# Binding a mixed polar and nonpolar site on a HIT domain

The site on this HIT domain-containing protein from an Anaerolineales bacterium interleaves hydrocarbon surface with histidines and charged side chains. A binder must cover the nonpolar parts without burying polar groups unpaired. The structures and binding outcomes described here are all computed predictions, not measurements.

Target sequence: MKAGLLRRLFRLARTPLAGYLVGLAFTYFSFAIPARRLRETTTLVAFHHPQPSYPVHILIVAKKQLTDVTAVGEADVAFMQDLFAVTGSLVAELGLAPAGYRLISNGGAFQDVKHLHFHLVAGE

Starting minibinder, 64 residues: QSLRQLISDFFLELLGALDEFAEEVRRENDDDDDDDDEELNAIFNEVQNFLLYMAFYFSDRDIQ

Mutations always refer to the binder, and target residues are identified as such. Each design is built on the running best and compared with it.

## 1. V47L + L52S

In the second helix, Val47 grazes target Phe26, while Leu52 packs against target Val61 and His115. The pair is predicted to destabilize the complex. Leu47 finds no steady partner, and Ser52 only brushes Val61. Lost nonpolar packing at 52 is a plausible cause.

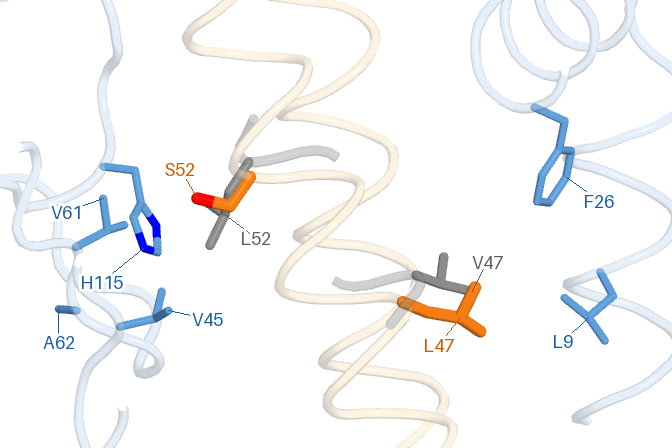
V47L + L52S near target Phe26, Val61 and His115, with old side chains gray, new ones orange and target residues blue. Each close-up shows one of several predicted models, with close polar atoms joined by dashes; only those that persist from model to model count as bonds in the text.

## 2. I43L + V47I

Ile43, also in the second helix, has no steady contact, and Val47 lies at the edge of target Phe26. Predicted stability is essentially unchanged. Neither replacement engages the target, suggesting that these conservative swaps are peripheral.

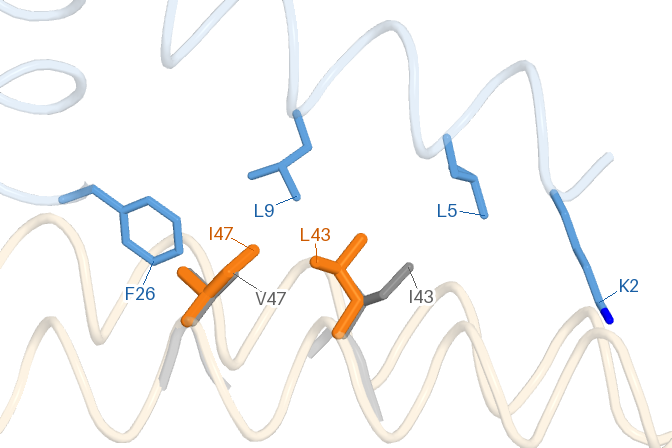
I43L + V47I near target Leu5, Leu9 and Phe26.

## 3. Q5H + F50K

Gln5, in the first helix, hydrogen-bonds to the backbone of target Asp112, and Phe50 rests on target Ala25, Phe26 and Phe29. The design is computed to be unfavorable. His5 still bonds to Asp112, but Lys50 leaves the patch for target Ser30. A charged side chain probably suits that nonpolar surface poorly.

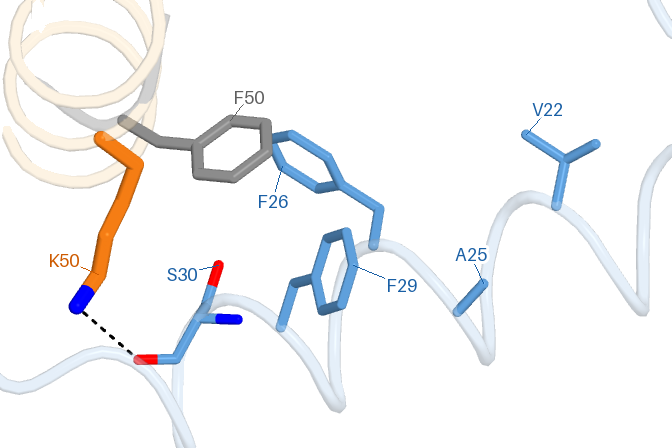
F50K beside target Ala25, Phe26, Phe29 and Ser30.

## 4. L18D + F50L

Leu18, in the first helix, has no steady target partner, whereas Phe50 covers the target's Phe26 patch. These mutations are predicted to destabilize the complex severely. The binder cannot be placed reliably, so contacts offer no explanation. Aspartate might disturb the binder's fold, or leucine might inadequately replace the ring.

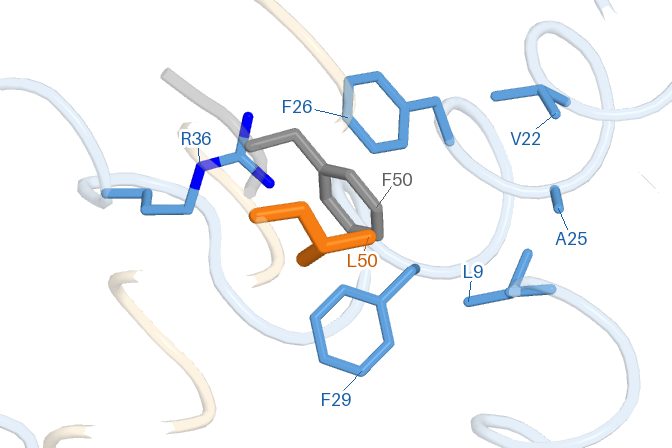
F50L with target Ala25, Phe26 and Phe29.

## 5. Q48E + Y57M

Gln48 packs on target Lys63 and hydrogen-bonds to its backbone, while Tyr57 lies against target Pro50. The computed effect is neutral. Glu48 loses Lys63, but Met57 retains Pro50 and adds a backbone hydrogen bond to target Gln51. The changes may offset each other, or both may matter little.

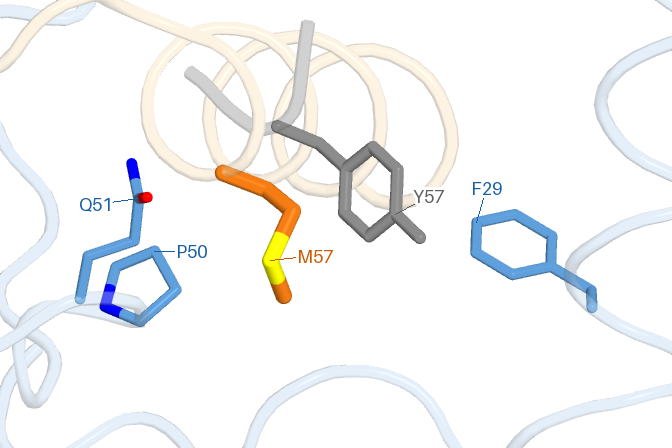
Y57M near target Pro50 and Gln51.

## 6. E39A + R61H

Glu39, in the second helix, skims target Lys2, and Arg61, in the terminal loop, skims target Asp112. Little change in stability is predicted. Ala39 makes no steady contact and His61 stays marginal, so neither original charge seems important in this pose.

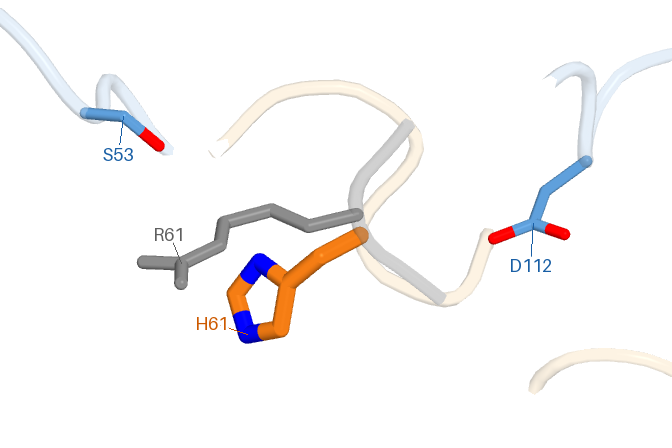
R61H near target Ser53 and Asp112.

## 7. F10E + L12A

In the first helix, Phe10 lacks a steady partner, while Leu12 packs on target Val113, Lys114 and His115. The result is computed to be unfavorable. Neither new residue holds a contact, and the binder shifts. Alanine is probably too short to reach the target loop, although Glu10 may contribute.

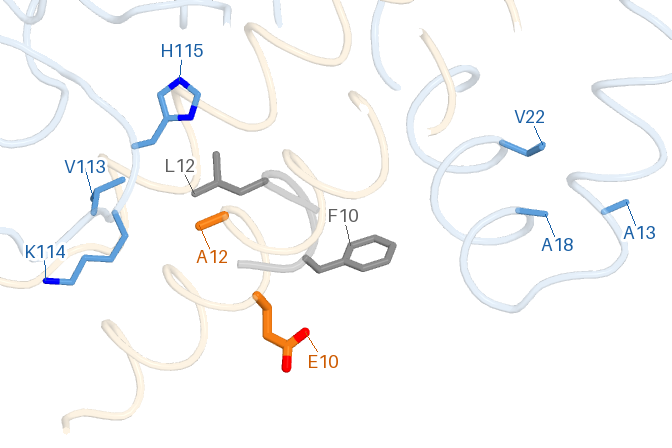
F10E + L12A with target Val22, Val113, Lys114 and His115.

## 8. E39A

This mutation alone removes the faint contact between Glu39 and target Lys2. It is computed to be neutral. Ala39 has no steady partner, supporting the view that the glutamate is dispensable.

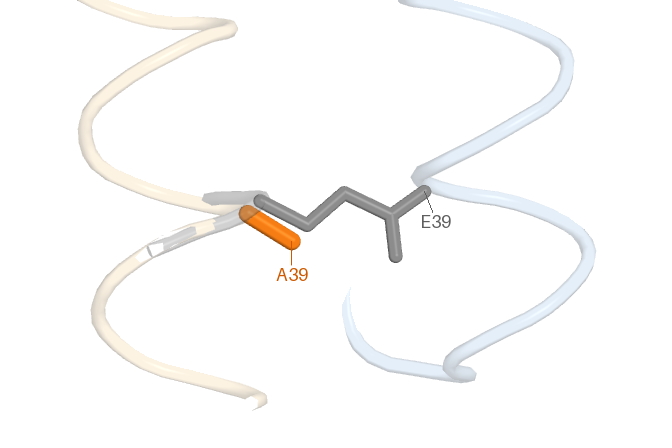
E39A, with the old binder superimposed on the new pose and no target residue near enough to draw.

## 9. L12I + F56L

Leu12 covers target Val113 through His115, and Phe56, in the second helix, nestles among target Pro50, Leu59, Val61, Val113 and His117. Predicted stability falls. Ile12 keeps only His115, and Leu56 loses Pro50. Both remain hydrophobic, which suggests that shape and reach matter at one or both positions.

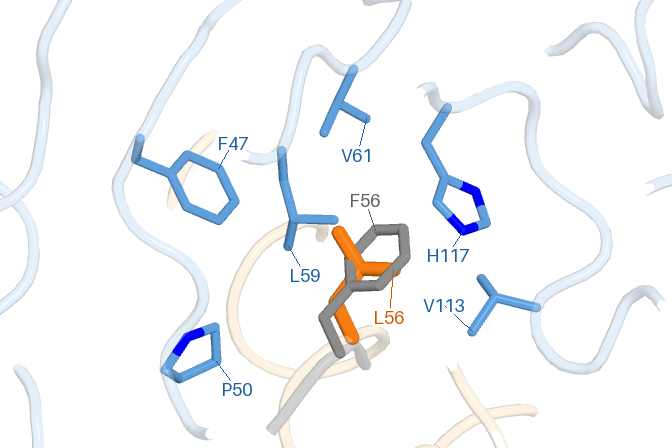
F56L among target Pro50, Leu59, Val61, Val113 and His117.

## 10. L15P + E39Q

Leu15, in the first helix, lightly touches target Gln65 and His115, and Glu39 grazes target Lys2. Together the mutations are predicted to destabilize the complex. Pro15 only brushes Gln65, while Gln39 packs on target Leu5. Since position 39 tolerates alanine, the likelier cause is proline, which cannot donate a helical backbone hydrogen bond.

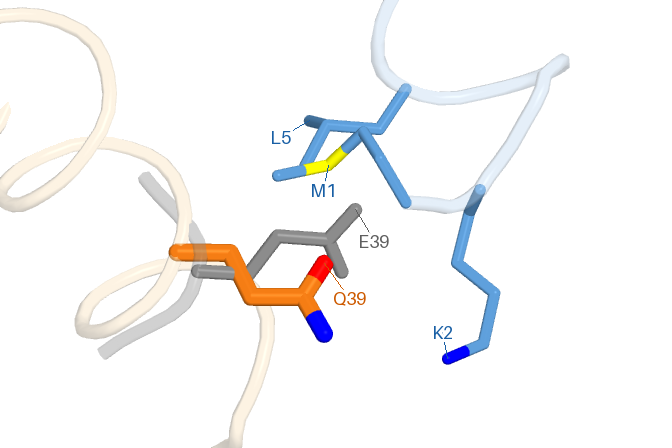
E39Q near target Lys2 and Leu5, with the old binder superimposed on the new pose.

## 11. Q48Y

Gln48 contacts both the side chain and backbone of target Lys63. Tyrosine here is computed to be unfavorable. It preserves the Lys63 contacts, but the binder shifts, parting Asn49 from target Glu40 and Leu52 from target His115. The bulky ring may displace its neighbors.

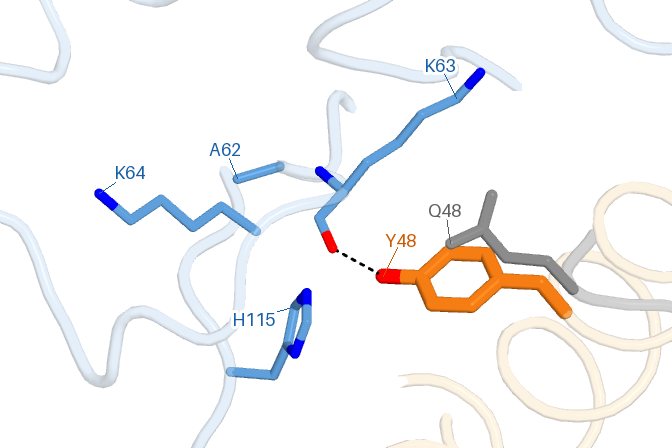
Q48Y beside target Lys63 and His115.

## 12. G16H + F56L

Gly16, in the first helix, just reaches target Gln65, and Phe56 occupies the pocket around target Leu59. A large destabilization is predicted. His16 packs on Gln65, while Leu56 gains target Phe47 but loses target Pro50 and Val61. Leucine again appears to fill the pocket incompletely, though the added bulk at 16 could share responsibility.

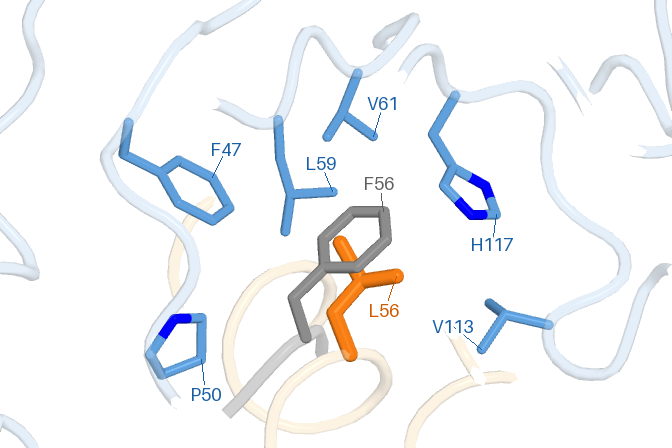
F56L with target Phe47, Pro50, Leu59 and Val61.

## 13. E39Q + Q48Y

Glu39 sits loosely by target Lys2, and Gln48 bonds to target Lys63. This combination is computed to be unfavorable. Gln39 has no steady contact. Tyr48 holds Lys63, but Asn45 loses its bond to that lysine and Leu52 again leaves target His115. Tyrosine's behavior alone makes it the probable cause.

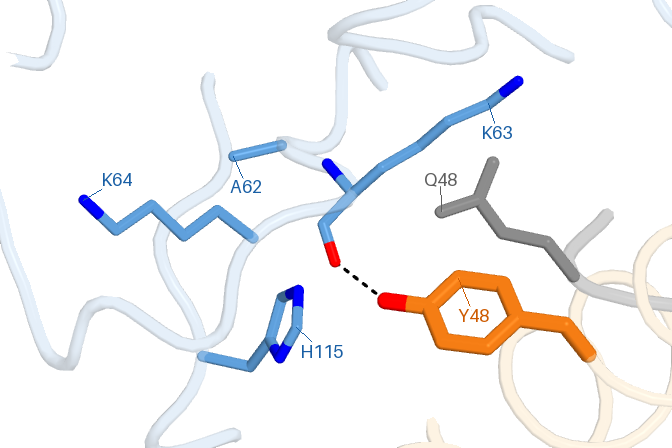
Q48Y near target Ala62, Lys63 and His115.

## 14. F21R + I43T

Phe21, in the first helix, packs on target Leu9 and Leu12, while Ile43 has no steady partner. Predicted stability stays about level. Arg21 gives up both leucines, Thr43 meets target Leu5, and Phe50 gains target Ile33. The Phe21 contact is apparently either minor or replaceable.

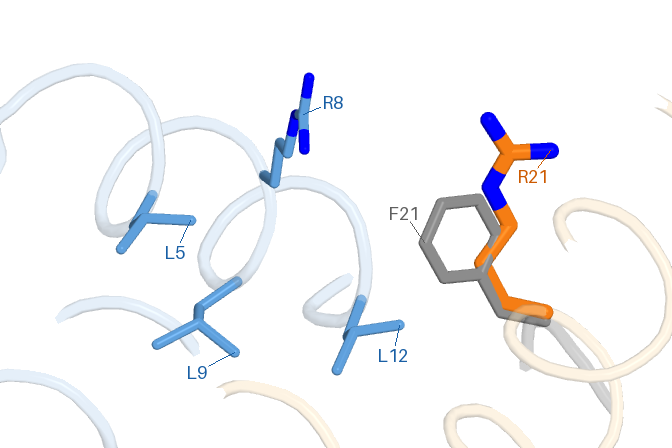
F21R near target Leu9 and Leu12.

## 15. L15F

Leu15 only grazes target Gln65 and His115. Phenylalanine is predicted to stabilize the complex, and this design becomes the running best. Phe15 packs on His115, probably because its larger, flat ring can reach the imidazole. Elsewhere, Phe11 gains target Val22 and Asp19 meets Gln65, while Gln48 releases target Lys63.

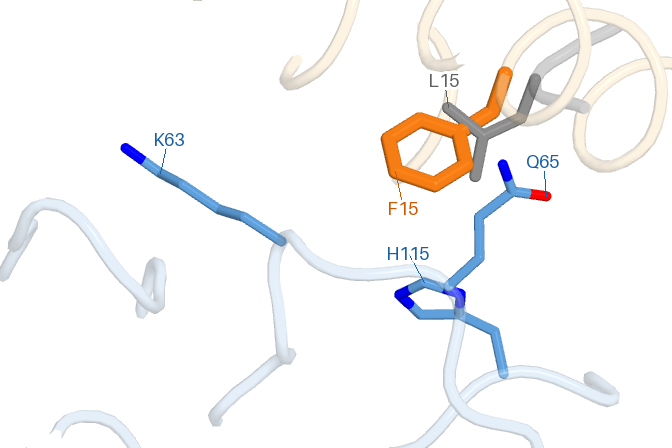
L15F beside target Lys63, Gln65 and His115.

## 16. Q64G

In the running best, the terminal Gln64 makes only glancing contact with target Tyr54. Removing its side chain is computed to be neutral, and the mutation is not retained. Gly64 also grazes Tyr54, implying that the side chain adds little.

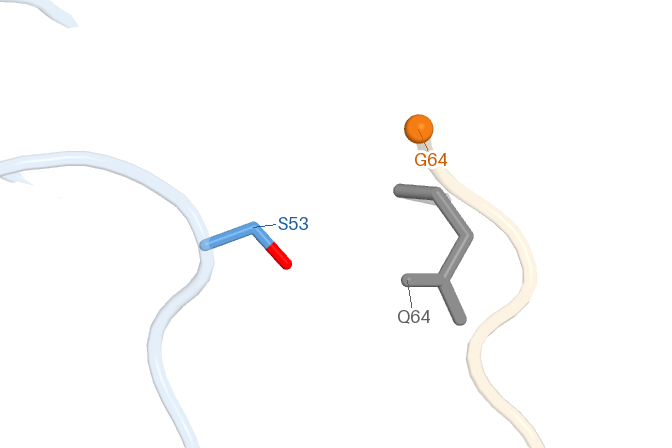
Q64G near target Ser53.

## 17. N49F + Q64G

Asn49, in the second helix, hydrogen-bonds to target Glu40, and Gln64 skims target Tyr54. The pair is computed to be favorable and is carried forward. The binder shifts, with Phe49 packing on target Phe29, Arg37, Val45 and Phe47, while Gly64 has no steady contact. Since Q64G alone is neutral, the gain probably comes from Phe49, whose nonpolar burial would outweigh the lost hydrogen bond.

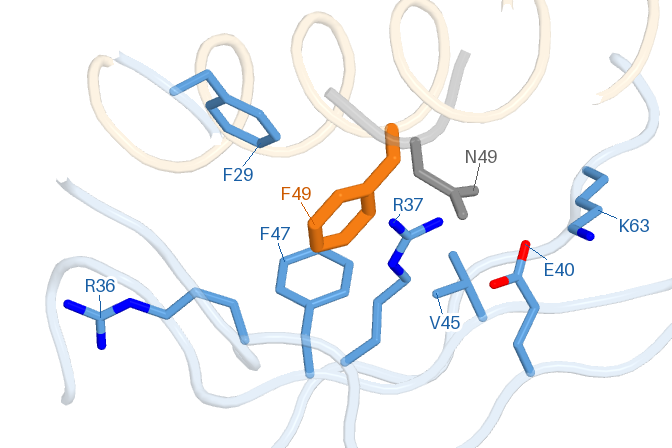
N49F among target Phe29, Arg37, Glu40, Val45 and Phe47.

## 18. D19N + D62P

Asp19, in the first helix, now hydrogen-bonds to target Gln65, and Asp62, in the terminal loop, grazes target Asp112 and His119. These mutations are predicted to stabilize the complex, giving a new running best. Asn19 packs on Gln65. Pro62 packs on target Gln51 and forms a backbone hydrogen bond with target His49, while Arg61 bonds to the backbone of target Ala109 and Phe110. Proline may stiffen the loop and relieve repulsion from Asp112, but neither mutation is tested alone.

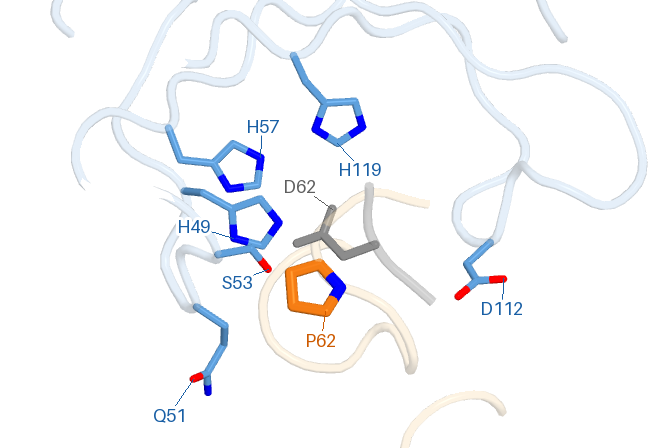
D62P with target His49, Gln51, Asp112 and His119.

## 19. F15L + S59L

Phe15 packs on target His115, and Ser59, in the terminal loop, brushes target Asp112 and Val113. The design is computed to be strongly unfavorable. Leu15 trades His115 for target Gln65, Leu59 presses on Asp112, and Phe56 loses target Pro50. Undoing L15F probably explains part of the loss, and hydrocarbon against a carboxylate may add to it.

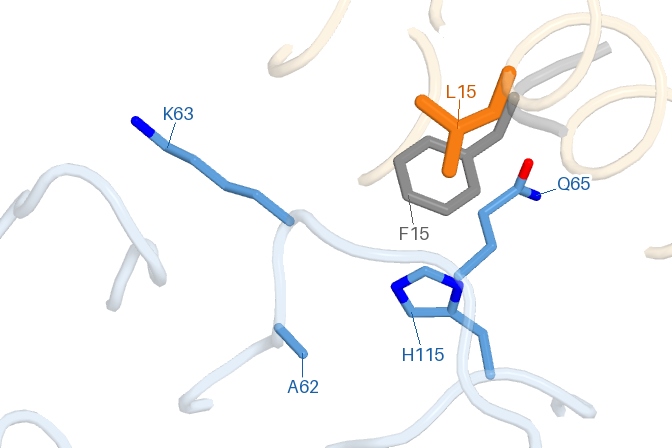
F15L near target Gln65 and His115.

## What the predictions favor

The best design overall is design 18, which carries L15F + D19N + N49F + D62P + Q64G. It is predicted to form a much more stable complex than the starting binder, with a confidently modelled interface.

Final sequence: QSLRQLISDFFLELFGALNEFAEEVRRENDDDDDDDDEELNAIFNEVQFFLLYMAFYFSDRPIG

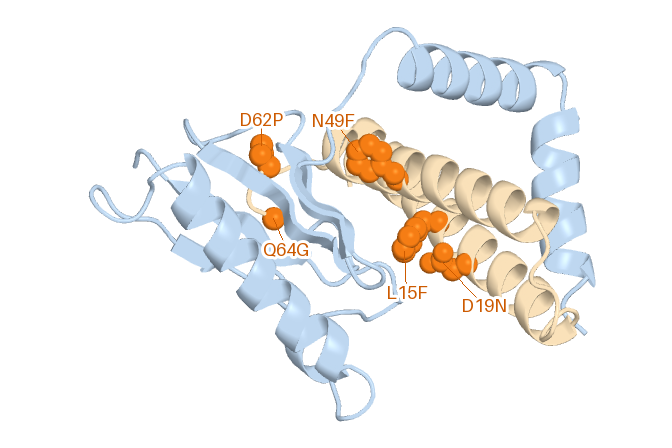
The final complex, with the target pale blue, the binder pale orange and side chains that differ from the start as orange spheres.

The predictions favor aromatic rings on the target's nonpolar surfaces: Phe49 against Phe29, Val45 and Phe47, Phe50 against Ala25, Phe26 and Phe29, and Phe56 in the pocket around Leu59. Binder Phe15 covers target His115, while Leu12 reaches the same loop and Leu52 meets target Val61. The evidence is most direct for positions 15 and 49, since the others change only in pairs.

Polar contacts border this core, with binder Asn45 bonding to target Glu40 and Lys63, and binder Glu46 pairing with target Arg37. The terminal loop, carrying Pro62, adds backbone hydrogen bonds and a salt bridge from Arg61 to target Asp112. Binder positions 21, 39, 43 and 64 appear permissive.

The predictions argue against tyrosine at 48 and, less directly, against proline at 15, lysine or leucine at 50, and smaller or reshaped side chains at 12, 52 and 56.